# Fitting a nanobody to a helical face of an XRE family regulator

A protein surface that mixes charged and nonpolar groups poses a chemical problem. A binder has to cover the nonpolar parts while compensating each polar group it buries for the water that group loses. The site considered here, on an XRE family transcriptional regulator from the Terrabacteria group, is such a surface: its helices and loops set acidic side chains and arginines among methionine, leucine and alanine.

The target sequence, which may be one domain of the protein, is: MAEQLDKRYALLGAAIRRTREDANLTQRDLAGMIGQPSSNSYVYRLENGKMKVSLEQLIRIADALEVEVRDLIDF

The starting nanobody (VHH) is: QLQLVESGGGLVQAGGSLRLSCTASGSTRVSGWFRQGPGKEREFVAYIKRSTGSTYYADSVKGRFTISRDNAKNTLYLQMNSLKSEDTAVYYCAAIDVDPSGPPYVWGKGTRVTVSS

The two are predicted to dock like this:
Amino acid sequence: MAEQLDKRYALLGAAIRRTREDANLTQRDLAGMIGQPSSNSYVYRLENGKMKVSLEQLIRIADALEVEVRDLIDF
Amino acid sequence: QLQLVESGGGLVQAGGSLRLSCTASGSTRVSGWFRQGPGKEREFVAYIKRSTGSTYYADSVKGRFTISRDNAKNTLYLQMNSLKSEDTAVYYCAAIDVDPSGPPYVWGKGTRVTVSS
């Protein structure tokens, strides 16, 4: 039985997607940059709010996208 | 306009070394390397965060490749040691425009590395 994630993960995912698209990076590019090169679906699930994100992972995502963590969190 | 010029590719024996360079003009910061092997999709190799100098590497190259940057020359380097045949690829440098009004992330034309066994 899967636990329902807080809807704010969907907001975070949308911010990541927009920022990635503005950076002209594919989901595969970003996945490699954040240490998930073998997972074709990792960034897809992340961007659709389907997974929890640790602070460590969020920092790595922000580093890869050359933004601040606060630019991804608009809630 | 932004120009990215890669150099340093070539033919090398397995176990050998090469050093790639990438120089950018304009307001961009060269930040990373990607590669595309024959018949493969582009894959991440390494990047260096503009503000902190933190480095990140693909697992397949950790311990063998070293990324560095000379900010005064706006030049990015990739030192490649202990080369293997699976490192054969076209290597692209990538830059992120630090001016938000400028063009987004930009790719170089690539430099070919061929590792013979």

Nothing here is measured in an experiment; all structures and binding effects are computational predictions. Residues are numbered sequentially along each chain, not by an antibody scheme.

In the starting model, the binder's framework residues Phe34, Glu41, Arg42 and Phe44 meet the target helix that carries Arg28, Asp29, Gly32 and Met33. Binder Tyr47, Lys49 and Tyr56, in and around the second complementarity-determining region (CDR2), gather at target Asp63. From CDR3, Ile96 reaches target Glu66, while Pro104 and Tyr105 lie along target Ala23, Asn24 and Leu25.

Each variant makes one replacement in the reference, the best design so far, and is compared with it. The starting nanobody is the first reference.

## Tyr56 to Lys

Replacing binder Tyr56, just past the CDR2 loop, with Lys is predicted to be severely damaging. The tyrosine rests against target Arg60 and Asp63 and hydrogen bonds to the aspartate, whereas the variant cannot be placed reliably on the target. Lysine might seem a natural partner for Asp63, but it lacks the ring and would bring a positive charge close to Arg60.

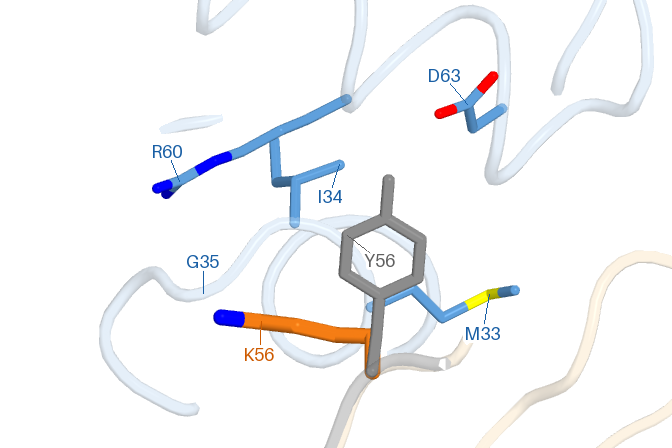
Binder Tyr56 to Lys, with the old side chain in gray, the new one in orange, and target residues including Met33, Arg60 and Asp63 in blue. Each close-up shows one of several predicted models, with close polar atoms joined by dashes; the description keeps to bonds found in a majority of the models.

## Pro103 to Lys

With Pro103 to Lys in CDR3, the variant outperforms the reference in silico. Proline makes no persistent target contact, and lysine only brushes target Asp22 and Ala23. A positive charge near an acidic surface may help, as may a freer backbone, but such light contact does not establish the cause. Lys103 is carried forward in the new reference.

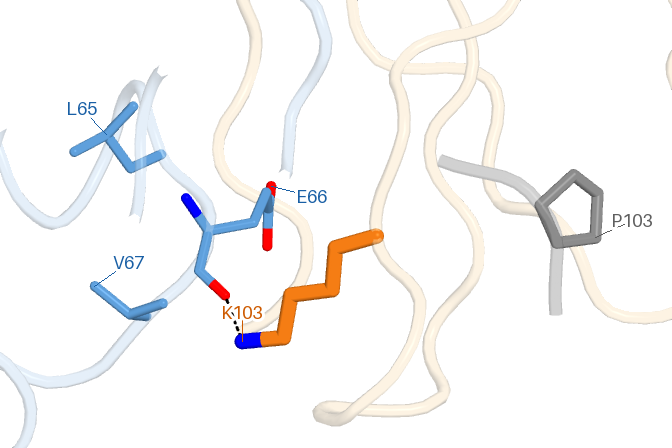
Pro103 to Lys, with the old binder laid onto the new pose and target Leu65, Glu66 and Val67 shown.

## Arg29 to Leu

Arg29 to Leu, in the binder's CDR1, is predicted to be tolerated, with no clear gain or loss. Neither side chain holds a contact with the target, which probably explains why so large a chemical change matters so little. The reference keeps Arg29.

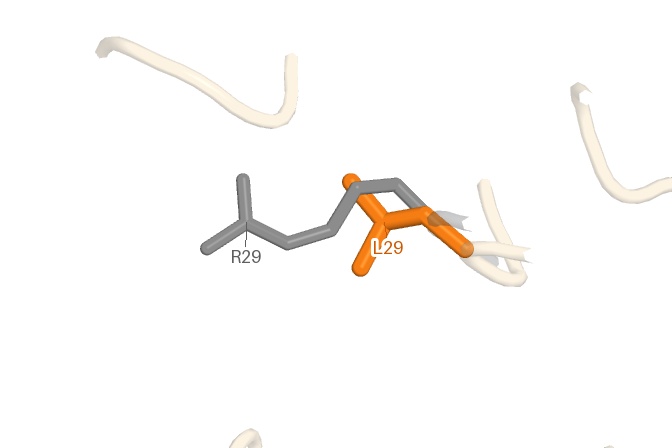
Binder Arg29 to Leu, with no target residue near enough to be drawn.

## Lys49 to Leu

Changing Lys49 to Leu in CDR2 is predicted to impair binding sharply. In the reference, the lysine lies against target Asp63 and forms salt bridges with both Asp63 and Glu66. With leucine, no dependable bound arrangement emerges. The likely problem is that a nonpolar side chain leaves these carboxylates without their positive partner.

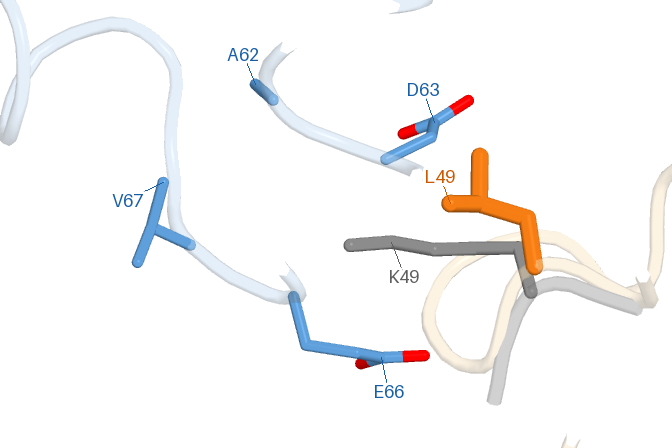
Lys49 to Leu, with the variant laid onto the earlier design's pose beside target Ala62, Asp63, Glu66 and Val67.

## Ser31 to Tyr

The variant carrying Ser31 to Tyr, at the end of CDR1, underperforms in silico. Serine grazes target Glu66, and tyrosine makes only glancing contact with target Leu25 and Met33. Meanwhile, binder Ile96 loses its packing against Glu66, and binder Tyr105 loses its backbone hydrogen bond with target Ala23. The larger ring appears to disturb its neighbors while adding little of its own.

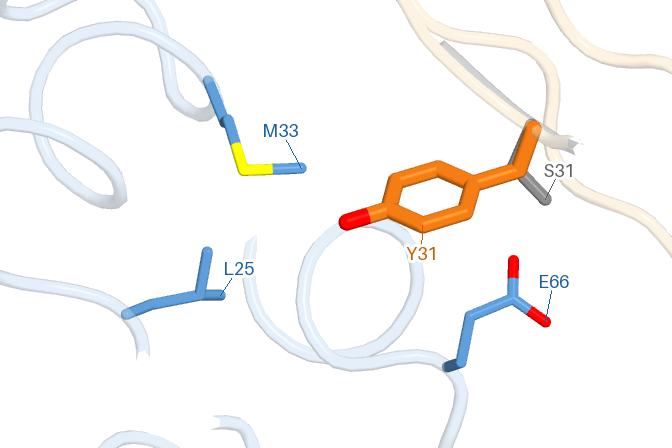
Ser31 to Tyr, shown with target Leu25, Met33 and Glu66.

## Tyr105 to Ile

In CDR3, Tyr105 to Ile is predicted to be damaging. The tyrosine sits against target Ala23 and Leu25, pairs its backbone with that of Ala23, and hydrogen bonds to the backbone of target Ala64. Isoleucine keeps the backbone pairing but packs against target Asn24 instead and loses the Ala64 bond, probably because it is shorter and has no hydroxyl. A new hydrogen bond from binder Lys49 to the backbone of target Val67 does not make up the difference.

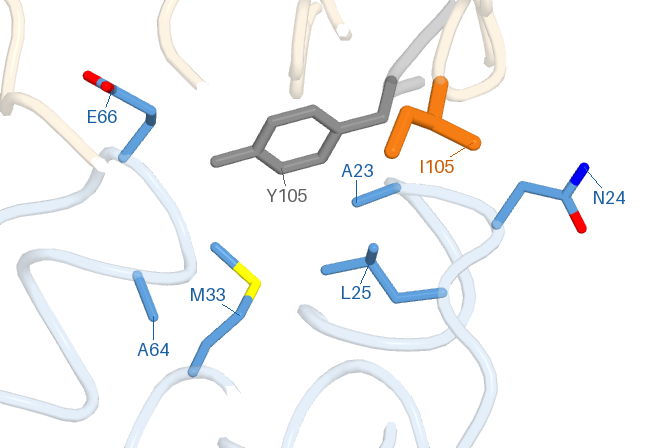
Tyr105 to Ile amid target residues including Ala23, Asn24, Leu25 and Ala64.

## Lys103 to Val

Binding is predicted to be impaired when binder Lys103 is replaced with Val. The lysine's faint contact with target Asp22 and Ala23 disappears, and valine establishes nothing in its place. Since both proline and valine fare worse than lysine, the benefit may come from charge or reach more than from simply removing proline. Lys103 stays.

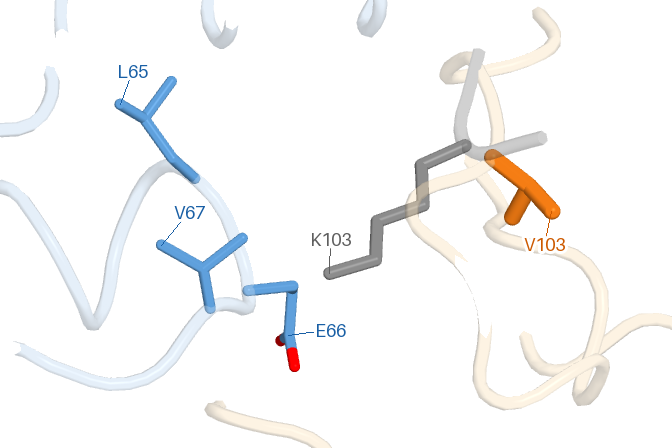
Lys103 to Val, shown with target Leu65, Glu66 and Val67.

## Tyr105 to Leu

Binder Tyr105 to Leu underperforms the reference in silico. Leucine lies against target Asn24 and Leu25, but the hydrogen bonds to target Ala23 and Ala64 are both absent. Taken with the isoleucine variant, this suggests that hydrophobic bulk alone cannot stand in for a flat ring with a polar tip.

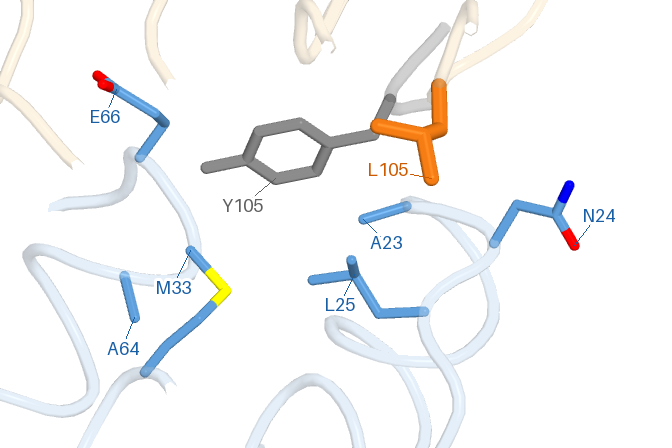
Tyr105 to Leu beside target residues including Ala23, Asn24, Leu25 and Ala64.

## Ile96 to Arg

Near the start of CDR3, Ile96 to Arg is predicted to be tolerated, leaving the variant level with the reference. Arginine preserves the packing against target Glu66, reaches target Ala23 and hydrogen bonds to the backbone of target Leu65. The added contacts bring no net advantage, perhaps because ordering and partly dehydrating a long, charged side chain has its own cost. Ile96 is retained.

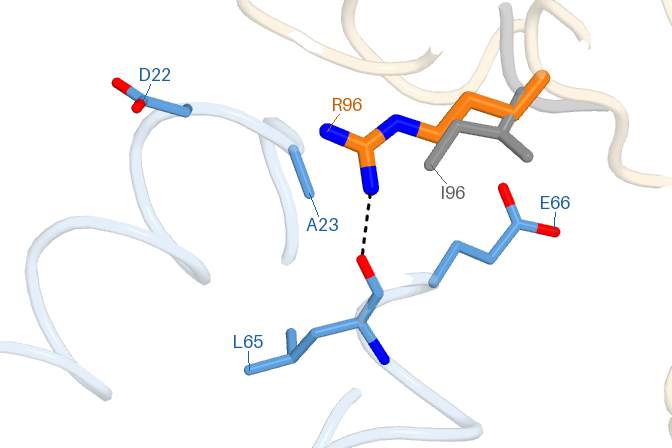
Ile96 to Arg, with target Asp22, Ala23, Leu65 and Glu66.

## Tyr47 to Phe

Tyr47 to Phe, at the entrance to CDR2, performs about as well as the reference in silico. The tyrosine contacts target Met33, Asp63 and Glu66, with hydrogen bonds to the Asp63 backbone and to Glu66. Phenylalanine gives up those bonds but still fits against Met33, Asp63 and now Ala64. The ring therefore seems to matter more than the hydroxyl here. The reference keeps Tyr47.

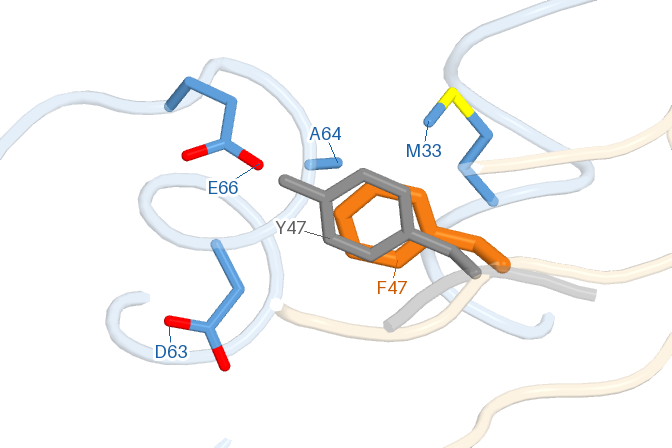
Tyr47 to Phe, with target Met33, Asp63, Ala64 and Glu66.

## Tyr56 to Phe

Binder Tyr56 to Phe is predicted to impair binding. The ring still meets target Arg60, but both the hydrogen bond and the packing with target Asp63 are gone, and binder Tyr47 also loses its packing against that aspartate. The hydroxyl at position 56 probably helps organize this cluster. The same small chemical change can thus be neutral at one tyrosine and costly at another.

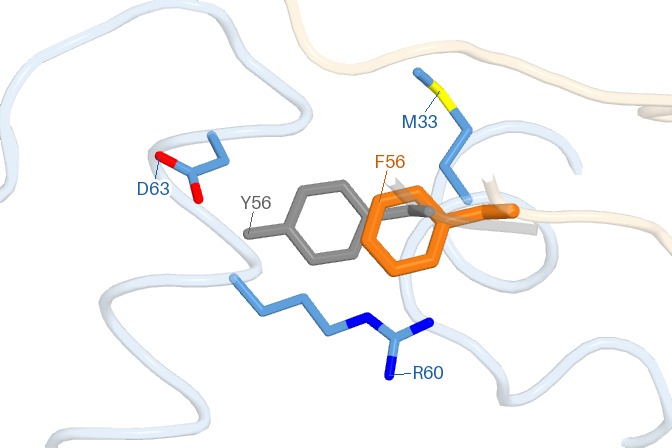
Tyr56 to Phe near target Met33, Arg60 and Asp63.

## Tyr47 to Arg

The variant with binder Tyr47 to Arg underperforms by a wide margin in silico. Where tyrosine spans target Met33, Asp63 and Glu66, arginine yields no trustworthy model of the complex. Nearby acids do not automatically make a position suitable for a positive charge. Arginine may cover the methionine poorly, and binder Lys49 already pairs with both carboxylates.

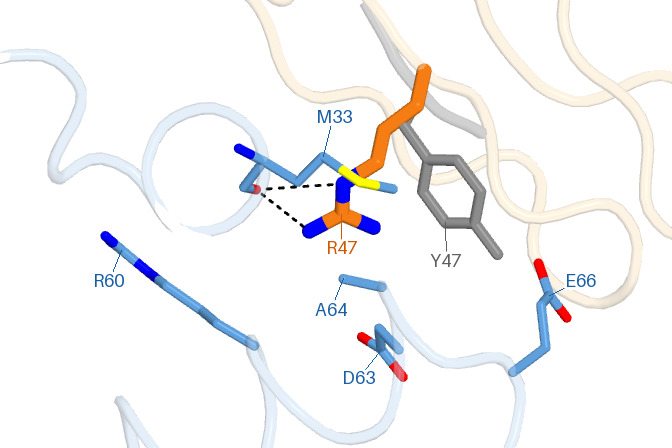
Tyr47 to Arg, shown with target Met33, Arg60, Asp63, Ala64 and Glu66.

## Tyr47 to Gly

Replacing binder Tyr47 with Gly is predicted to be damaging. The position no longer engages the target, and the effects spread: binder Tyr56 stops packing against target Asp63, and binder Tyr105 trades its packing against target Ala23 for Met33. Binder Val30 gains contact with target Glu66. These changes look like an incomplete adjustment to the space left by the ring, which fits the tolerance for phenylalanine.

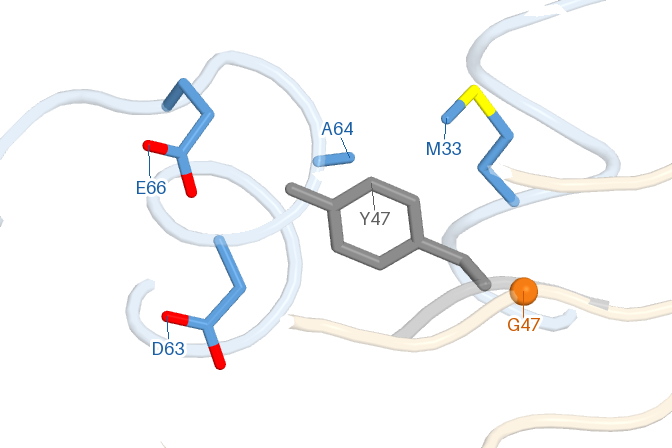
Tyr47 to Gly beside target Met33, Asp63, Ala64 and Glu66.

## Ile96 to Pro

Binder Ile96 to Pro underperforms in silico. Both residues lie against target Glu66, so the contacts do not explain the loss. Because arginine is tolerated here, one possibility is that proline's constrained backbone and missing amide hydrogen suit the base of CDR3 poorly.

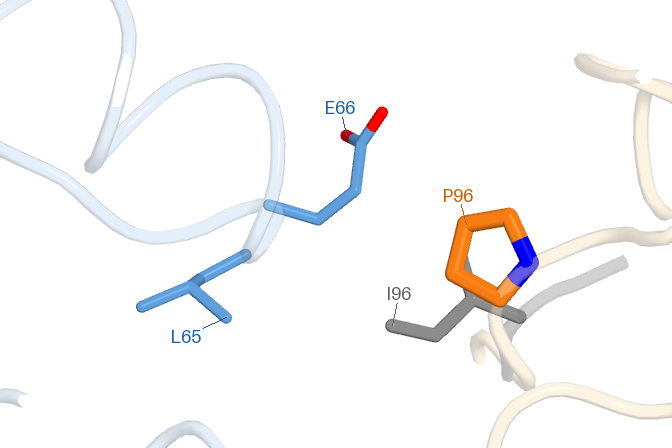
Ile96 to Pro, with target Leu65 and Glu66.

## Tyr105 to Lys

Exchanging binder Tyr105 for Lys is predicted to impair binding greatly. The tyrosine's contacts with target Ala23, Leu25 and Ala64 vanish, lysine finds no lasting partner, and the nanobody shifts on the target. Isoleucine and leucine retain some packing and cost less, suggesting that a charged side chain is particularly ill suited to this largely nonpolar patch.

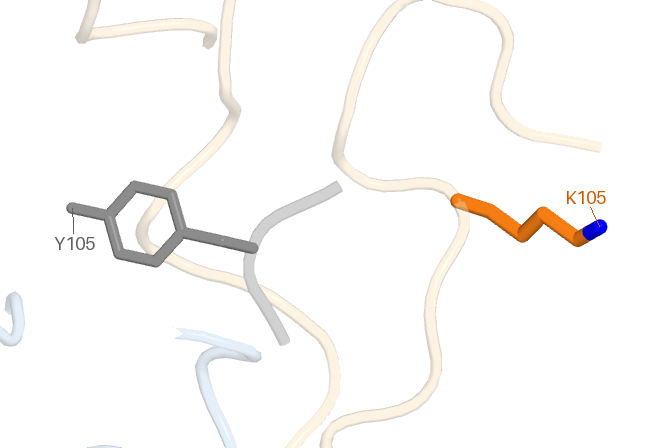
Tyr105 to Lys, with the old binder laid onto the new pose and no target residue close enough to be drawn.

## Tyr56 to Ile

The binder replacement Tyr56 to Ile is predicted to be highly damaging. The variant has no convincing docked position, so new contacts cannot be read from it. A short, branched side chain presumably reproduces neither the ring's fit against target Arg60 and Asp63 nor the hydrogen bond to Asp63. Of the replacements tried here, only the aromatic one avoids a severe loss.

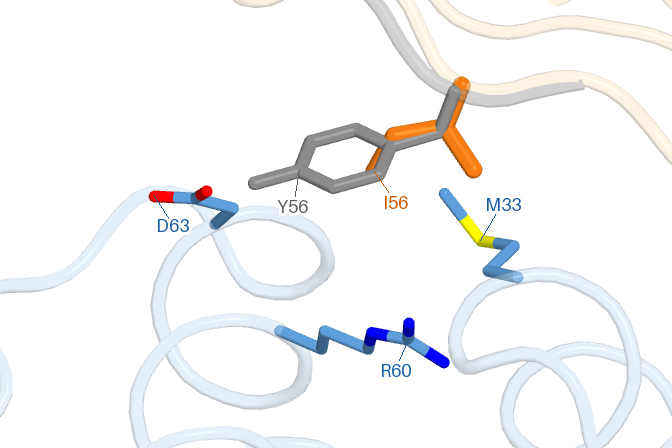
Tyr56 to Ile, shown with target Met33, Arg60 and Asp63.

## Pro104 to Ala

Pro104 to Ala in CDR3 is predicted to be advantageous. In the reference, proline only skims target Asp22, Ala23 and Asn24. Alanine settles against Ala23, and the neighboring binder Tyr105 gains a backbone hydrogen bond to Asn24. Removing the proline ring may let the loop follow the target more closely. This variant becomes the reference, carrying both Lys103 and Ala104.

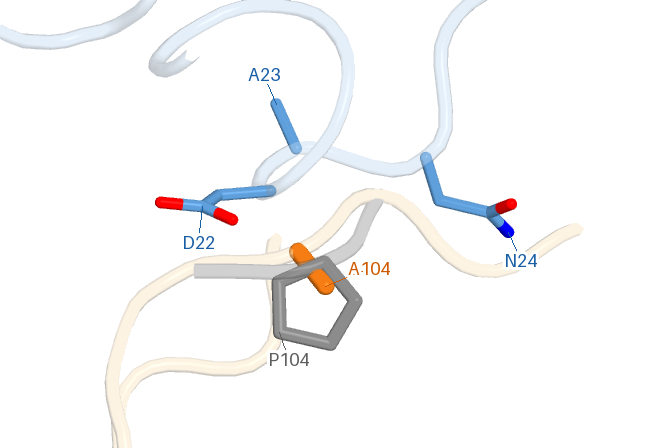
Pro104 to Ala alongside target Asp22, Ala23 and Asn24.

## Arg50 to Asn

In CDR2, Arg50 to Asn is predicted to improve binding substantially. Arginine forms a salt bridge with target Glu66, whereas asparagine has no sustained contact with the target. Around it, the interface rearranges. Binder Val30 gains packing against Glu66, and binder Lys49 gains a hydrogen bond to the backbone of target Asp63. Binder Tyr47 exchanges its hydrogen bonds with the Asp63 backbone and Glu66 for one to the backbone of target Ala64, while binder Tyr56 loses its packing against target Arg60.

The benefit appears to be indirect: the bulky arginine may hold its neighbors in a less favorable arrangement, at a cost greater than its salt bridge repays. Asn50 is carried forward.

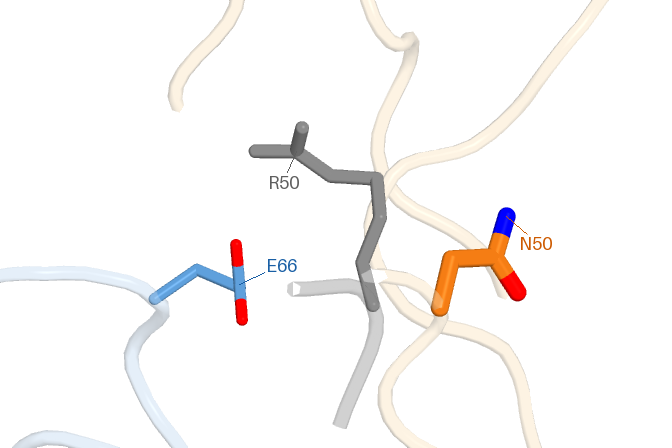
Arg50 to Asn, shown with target Glu66.

## Arg50 to Asn, Pro103 to Lys and Pro104 to Ala together

The best design overall combines these three replacements. It far outperforms the starting nanobody in silico, and its interface is predicted with confidence.

Its sequence is: QLQLVESGGGLVQAGGSLRLSCTASGSTRVSGWFRQGPGKEREFVAYIKNSTGSTYYADSVKGRFTISRDNAKNTLYLQMNSLKSEDTAVYYCAAIDVDPSGKAYVWGKGTRVTVSS

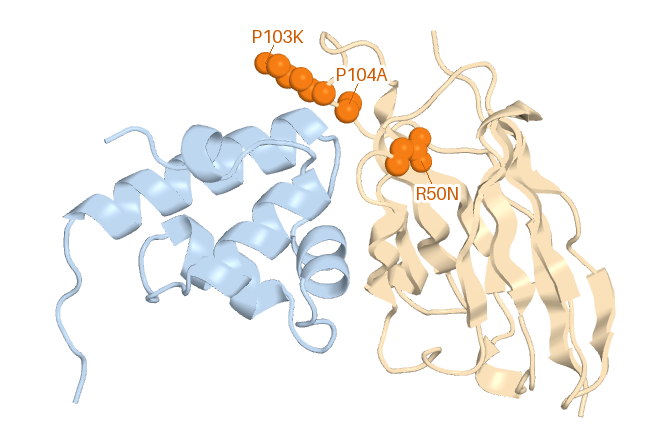
The whole final complex, with the target in pale blue, the binder in pale orange and the side chains that differ from the start as orange spheres.

## What this target wants from a binder

Around target Asp63 and Glu66, the predictions favor a specific cluster of binder side chains. Position 49 does best with the lysine that pairs with both acids. Position 56 calls for tyrosine, whose hydrogen bond to Asp63 persists in the final design. Position 47 needs an aromatic ring against target Met33 and Asp63, with the hydroxyl optional.

Along target Ala23 to Leu25, the models prefer tyrosine at binder position 105, preceded by a small alanine at 104 and a lysine at 103. Position 96 accepts isoleucine or arginine against target Glu66. Binder Phe34 and Phe44 cover target Met33, while binder Glu41 and Arg42 form salt bridges with target Arg28 and Asp29, respectively. These framework contacts appear in both the starting and final models, although no variant tests them.

The predictions argue against nonaromatic residues at binder positions 47, 56 and 105, leucine at 49, a bulky tyrosine at 31, and proline at 96, 103 or 104. They also discourage adding positive charge merely because the target has acids nearby: it is favored at 49 and 103, neutral at 96 and strongly disfavored at 47 and 56, and at 50 a neutral asparagine is much preferred to a salt-bridged arginine.